# Editing a minibinder against a DinB-like protein

The target is a DinB-like domain-containing protein from Mucilaginibacter hurinus.

Target sequence: MMAQVNFFARDLPVICVMKLDQSTLLRQLYAEVQNITDSIRQVTAQHSSILNTAPAPDSWSIIQVIKHLNTYNKYYVPVVKLKLQHSTAIAQNPTTFKPGLLGDYFVKMMQPAHNGQVKTRYKAAARHLPVGLENTEKELQAFYDGQQDLLNLLQAAGNHDLNRVTVPTSIATLIRIKTADALRFLVAHQQRHLLQIQRAVTQLAGNNSLVSVAISESKQINFTY

Starting binder: QEEEAIRRLFERFLDRLGKFKNTLSARDLFRLFQDFIRLILQISGFDDGDDDGDPPEDDDEEAIANFANFLKNFDEDTADDFFDDLV

Co-folded model of the target and the binder:
Amino acid sequence: MMAQVNFFARDLPVICVMKLDQSTLLRQLYAEVQNITDSIRQVTAQHSSILNTAPAPDSWSIIQVIKHLNTYNKYYVPVVKLKLQHSTAIAQNPTTFKPGLLGDYFVKMMQPAHNGQVKTRYKAAARHLPVGLENTEKELQAFYDGQQDLLNLLQAAGNHDLNRVTVPTSIATLIRIKTADALRFLVAHQQRHLLQIQRAVTQLAGNNSLVSVAISESKQINFTY
Amino acid sequence: QEEEAIRRLFERFLDRLGKFKNTLSARDLFRLFQDFIRLILQISGFDDGDDDGDPPEDDDEEAIANFANFLKNFDEDTADDFFDDLV
């Protein structure tokens, strides 16, 4: 029976499993959280008069984007913290992290292209647009508190083997991903929205970005060791 | 209701993987996986804001190879293990 074609065997000439040094990954995530936080502090201080202004119809204002980011920190920081507290999986020196299938797919969905551009692929359902112009100070404070909690969490995560600790995703709690992939996703999601904030500033104020965006892209990070 | 719909999508995806694992290319199986994820995201309302994500390109050879490696260890009898084993 030579007529049956085995496409599966022909499409796997090289098995490529992405592996990361865990301590290097956590340090990179920590630095990027600091960069995102500093960038948002700088933008919101320099452009305070436009934070509540939508840059286009059906687009989020800067503070609505920040409120959206806060919903992710409010979910993932406590969930990851709880899972780490209950884990007995101690990190080895060194620990190699192997991204999970779903986790890495979600991270790649968030990451900008290697040229820093973001394509709009999904249109939001009208379900929870942030509302409340009076909430600017509250949302900014919640963001800075959440970012500090995230920084503390990234330091504590270094004591655990993050291949063996999982969290339910906020997307669908039935779906679980590795803790380090959830942290990678959270940071990539913040990077994506920082670019959105910079576009909003350009549209509303006509200014060049006054902050540098350090994009940690998995495609540009050499994951083969 | 949302959780039940996701469970039905997951069961359908696992059935199609089991049925076609040995006859479709890794690239075509990866496209089935991408379609499964797209449908989950639609049901879950993940895309409630503009610019909330782009799917990876369907000719990403690293993603295809990672998916094919996952399939080598796939157990069709364990739906719950699929969710737990994807991490």

All structures and binding outcomes here were predicted by computation, and none was measured.

## 1. S25→V + A26→Y + F83→W

The binder's loop residue S25 and helix 2 residue A26 grazed target F8 and D11, with A26 also near L12. In helix 4, F83 packed against target I175.

Predicted affinity fell sharply, and no reliable bound arrangement emerged. All three edits added bulk, so crowding was possible, but none could be blamed individually.

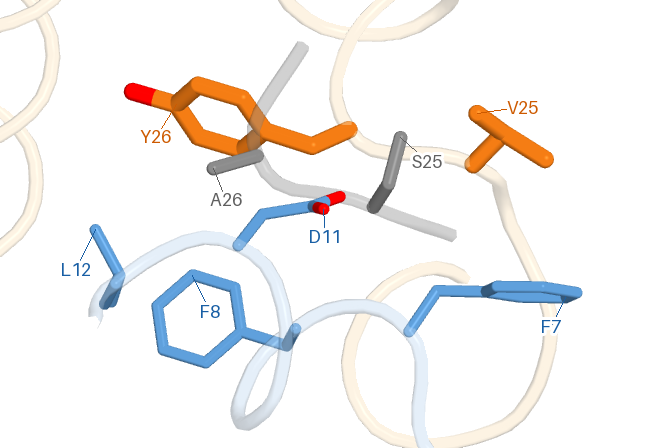
S25→V and A26→Y overlaid on the earlier pose near target F8, D11 and L12, with old side chains gray, new ones orange and target residues blue. Each close-up shows one of several predicted models, with close polar atoms joined by dashes; the text counts only contacts that most of the models share.

## 2. S25→A + V87→P

Binder S25 lightly touched target F8 and D11, while the terminal V87 had no stable partner.

The result was a steep fall in predicted affinity, with no convincing pose. Both replacements of S25 removed a hydroxyl that may have supported its loop, although neither was tested alone.

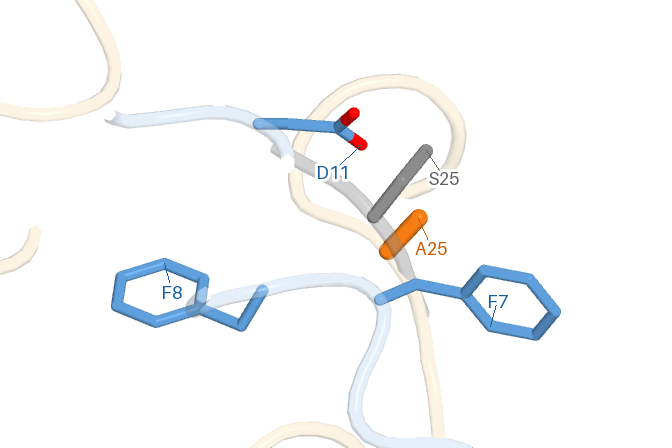
S25→A overlaid on the earlier pose beside target F7, F8 and D11.

## 3. D48→I + V87→E

Binder D48, in the long acidic loop, brushed target W60, H68 and A124. V87 was still unengaged.

Predicted affinity again fell far, and the binder's placement became uncertain. Isoleucine may have suited this partly polar site poorly, but the added terminal charge could also have mattered.

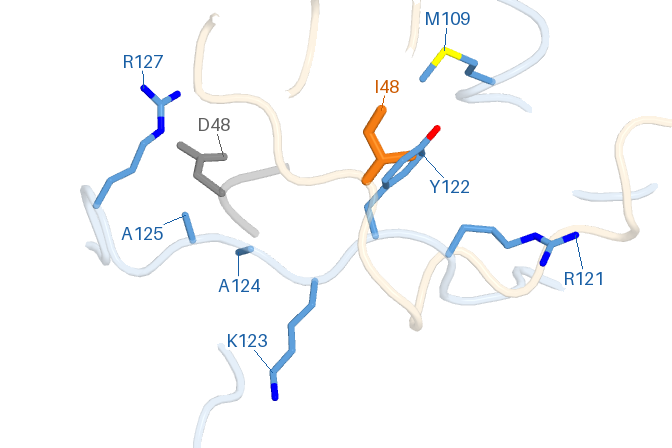
D48→I overlaid on the earlier pose near target Y122, K123 and A124.

## 4. D51→E + N69→D

The binder's loop residue D51 formed a salt bridge with target R199. N69, in helix 3, made glancing contact with target V17.

Predicted affinity rose, making this the best design so far. E51 kept its bridge and also packed against target Q196, while D69 paired with target K98. Elsewhere, binder D85 gained a backbone hydrogen bond with target R176, and binder I37 lost contact with target L102. Longer reach and a new charge pair plausibly helped, in unknown proportions.

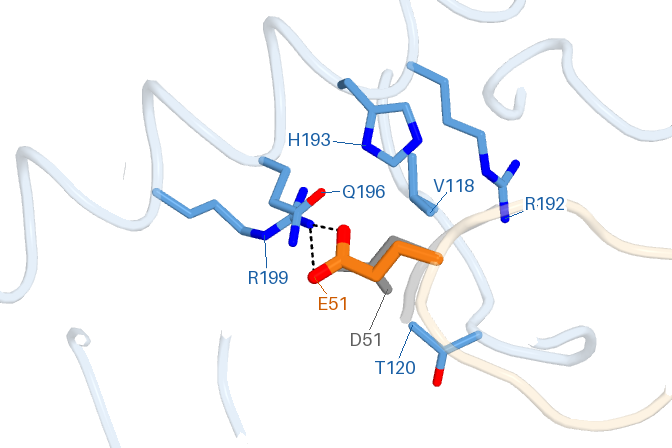
D51→E with target R192, Q196 and R199.

## 5. E3→A + D50→E + L86→N

Binder E3, in helix 1, and L86, in the tail, both rested on target L174. Loop residue D50 packed against target K123 and shared a backbone hydrogen bond with Y122.

This candidate fell well below the best design so far in predicted affinity and had no dependable pose. Shortening one partner of L174 and making another polar may have weakened that hydrophobic contact.

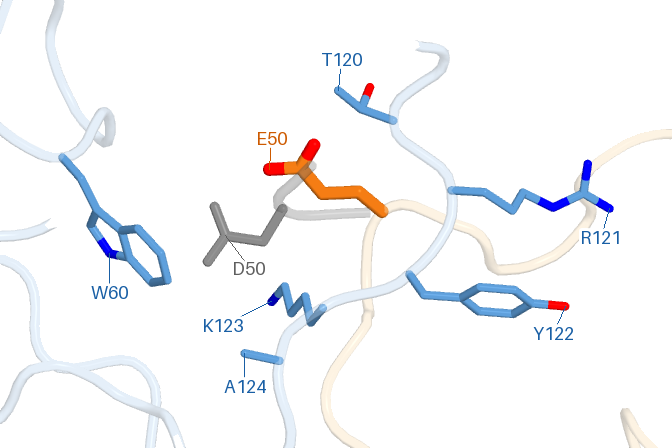
D50→E overlaid on the earlier pose near target W60, Y122 and K123.

## 6. D47→L + D85→Q

By now, the binder's loop residue D47 had no persistent contact. D85, in helix 4, was hydrogen-bonded to target R176, backbone to backbone.

A large fall in predicted affinity followed, without a trustworthy complex. The earlier contacts did not explain it, since glutamine could make the same backbone bond.

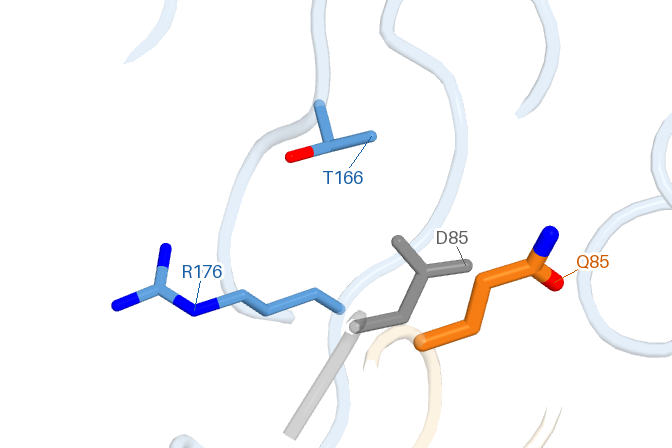
D85→Q beside target T166 and R176.

## 7. L41→I + F46→M

Binder L41, in helix 2, packed against target M109, and loop residue F46 against target M110.

Predicted affinity fell heavily, and the binder found no clear position. Both replacements were hydrophobic, so this methionine patch may have needed particular shapes as well as nonpolar surface.

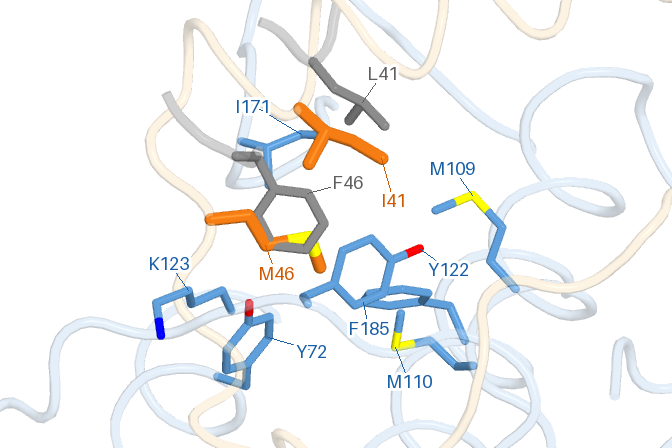
L41→I and F46→M near target M109, M110, Y122 and I171.

## 8. I37→Y + E57→Q

In helix 2, binder I37 lay against target Y105 and F106. Loop residue E57 just reached target K119.

The pair brought a sharp fall in predicted affinity and left the pose unresolved. A rigid tyrosine may have crowded the target's rings, though losing an acid near K119 was another possible cause.

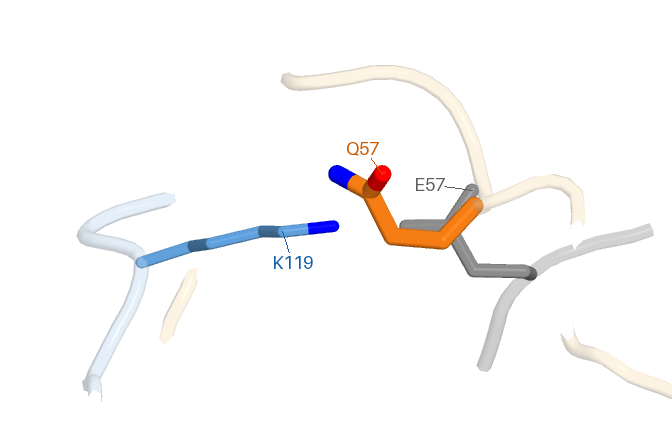
E57→Q overlaid on the earlier pose beside target K119.

## 9. I37→M

This candidate changed only binder I37, the helix 2 partner of target Y105 and F106.

Predicted affinity rose, and the edit was kept. M37 held both contacts and reached target L102, although binder F30 lost its packing on Y105. A flexible, unbranched side chain probably followed this hydrophobic surface better than isoleucine.

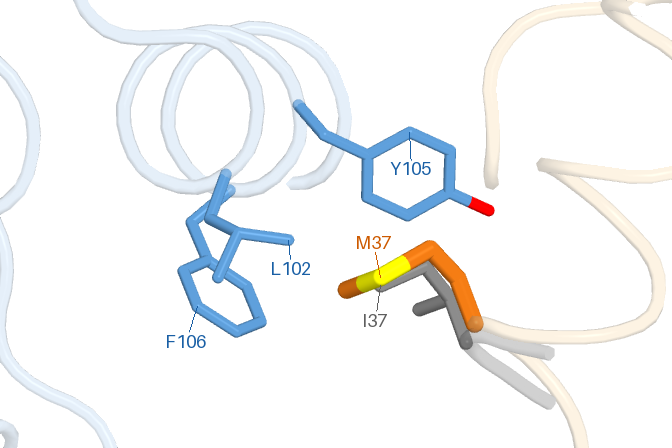
I37→M against target L102, Y105 and F106.

## 10. G53→V + A63→M

The binder's loop residue G53 skimmed target M109, M110 and R192. A63, in helix 3, packed against target K108.

With a rise in predicted affinity, this became the best design so far. V53 packed against both methionines, and M63 added target Y105 to its K108 contact. The pose shifted: binder R38, D50 and D52 gained contacts with target Y122, R127 and T120, respectively, while binder D54 lost its bonds to target M109 and R192. The larger nonpolar side chains likely filled spare space, though their effects were not separated.

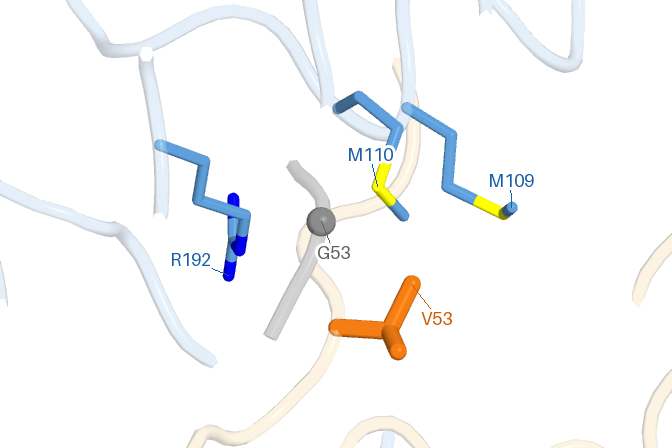
G53→V beside target M109, M110 and R192.

## 11. L24→I + L86→K

The binder's loop residue L24 had no lasting target contact, whereas L86 packed against target L174.

Predicted affinity fell markedly. Neither new residue engaged the target, and the pose moved. Despite gains elsewhere, binder I6, F33 and R38 lost their packing on target L174, L101 and Y122, respectively. As with the earlier asparagine, a polar residue at 86 may have loosened the hold on L174, though neither was tested alone.

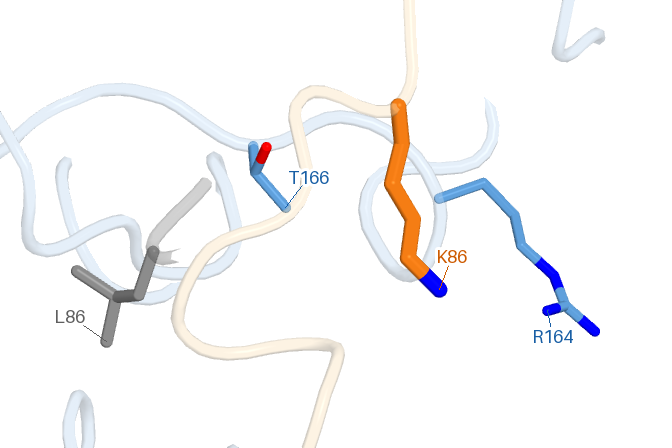
L86→K near target R164 and T166, with the old binder overlaid on the new pose.

## 12. N66→T

Binder N66, in helix 3, lightly touched target P99, G100, L101 and D104.

This single edit made predicted affinity fall steeply, leaving no credible pose. Threonine is shorter, branched near the backbone and poorly suited to helices, so it may have disturbed a position more important than its faint contacts suggested.

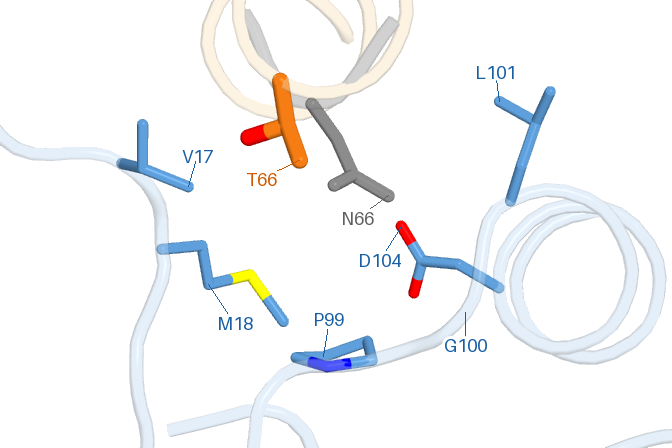
N66→T overlaid on the earlier pose near target P99, G100, L101 and D104.

## 13. P55→L + P56→V + D85→N

In the binder's long loop, P55 packed against target R121 and Y122, and P56 against target Y105 and K108. D85, in helix 4, rested on target R176.

Predicted affinity rose, and all three edits were carried forward. L55 packed against target T120 and shared a backbone hydrogen bond with it. V56 kept the old packing and hydrogen-bonded to Y105 through its backbone. N85 touched target L102 and formed a backbone bond with R176.

Binder L41 and Q42 also engaged target Y122, and I40 met I175, while binder R38 left Y122 and F46 left M109 and M110. Replacing the prolines supplied backbone NH groups and flexibility, which may have let the loop settle, although N85 could have contributed too.

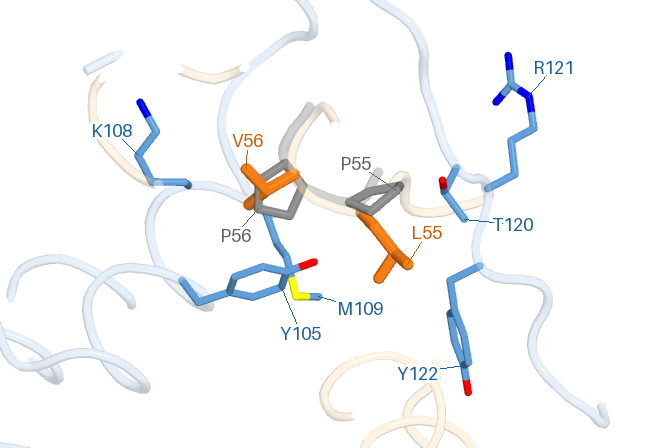
P55→L and P56→V with target Y105, K108, T120 and Y122.

## 14. L39→R + F70→W

Binder L39, in helix 2, made no consistent target contact. F70, in helix 3, packed against target L101.

Predicted affinity held about level, so the edits were not kept. R39 found no partner, and W70 still touched L101, suggesting that the larger ring offered little extra. Binder F10, Q42 and D52 each lost a packing contact.

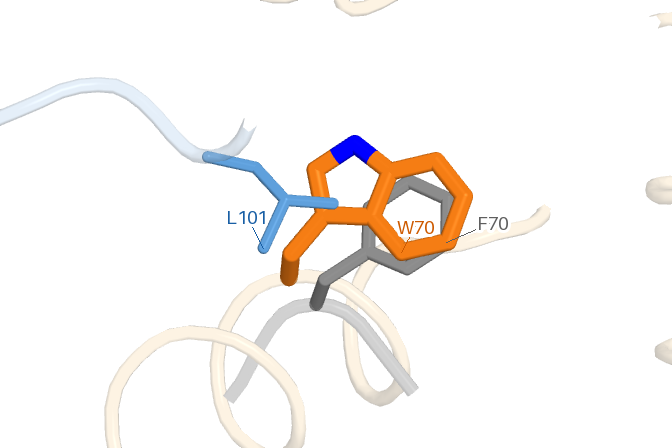
F70→W against target L101.

## 15. D59→H + V87→Y

The binder's loop residue D59 hydrogen-bonded to target Q117. V87 now packed against target L174 and shared a backbone hydrogen bond with it.

Predicted affinity fell, and the best design so far stood. H59 had no stable partner, and Y87 only grazed target R176. Binder V56 and E57 also lost hydrogen bonds to target Y105 and H114, and Q42 left target Y122. Losing holds in both loop and tail probably explained the decline.

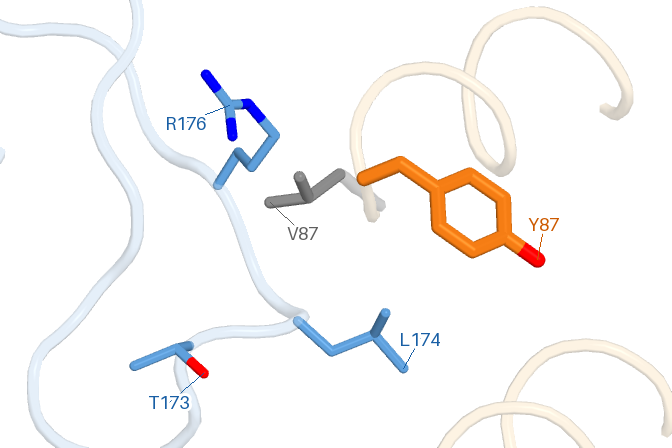
V87→Y near target T173, L174 and R176.

## The final design

Candidate 13 was the overall best, with predicted affinity far above the start. It carried I37→M + D51→E + G53→V + P55→L + P56→V + A63→M + N69→D + D85→N.

Final binder: QEEEAIRRLFERFLDRLGKFKNTLSARDLFRLFQDFMRLILQISGFDDGDEDVDLVEDDDEEMIANFADFLKNFDEDTADDFFDNLV

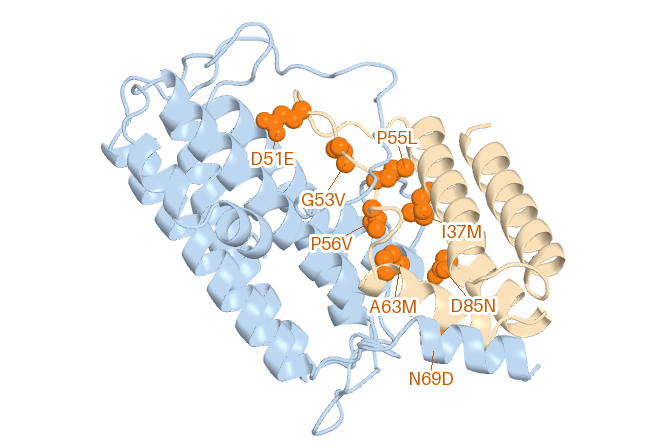
The final complex, with the target pale blue, the binder pale orange and side chains that differ from the start as orange spheres.

## What this target wants

The predictions favored hydrophobic coverage of target L101, L102, Y105, F106 and M109, supplied by binder F33, M37, L41, V53, M63, F67 and F70. Flexible methionine at 37 was the only gain isolated to one edit. A second patch, target L174 and I175, was held by nonpolar binder I6, F10, I40, L86 and V87.

Around these patches, the predictions favored acids facing basic residues: binder D48, E51, D54 and D69 paired with target R192, R199, R121 and K98, respectively, and binder D60 and E62 with target K108. Nonproline residues at binder 55 and 56 and asparagine at 85 accompanied backbone hydrogen bonds to target T120, Y105 and R176.

The clearest edit to avoid was N66→T. Evidence from combined edits also argued against polar residues at binder 86, tyrosine at 37, reshaping L41 and F46, and replacing S25, V87 or the loop aspartates at 47, 48, 50 and 59.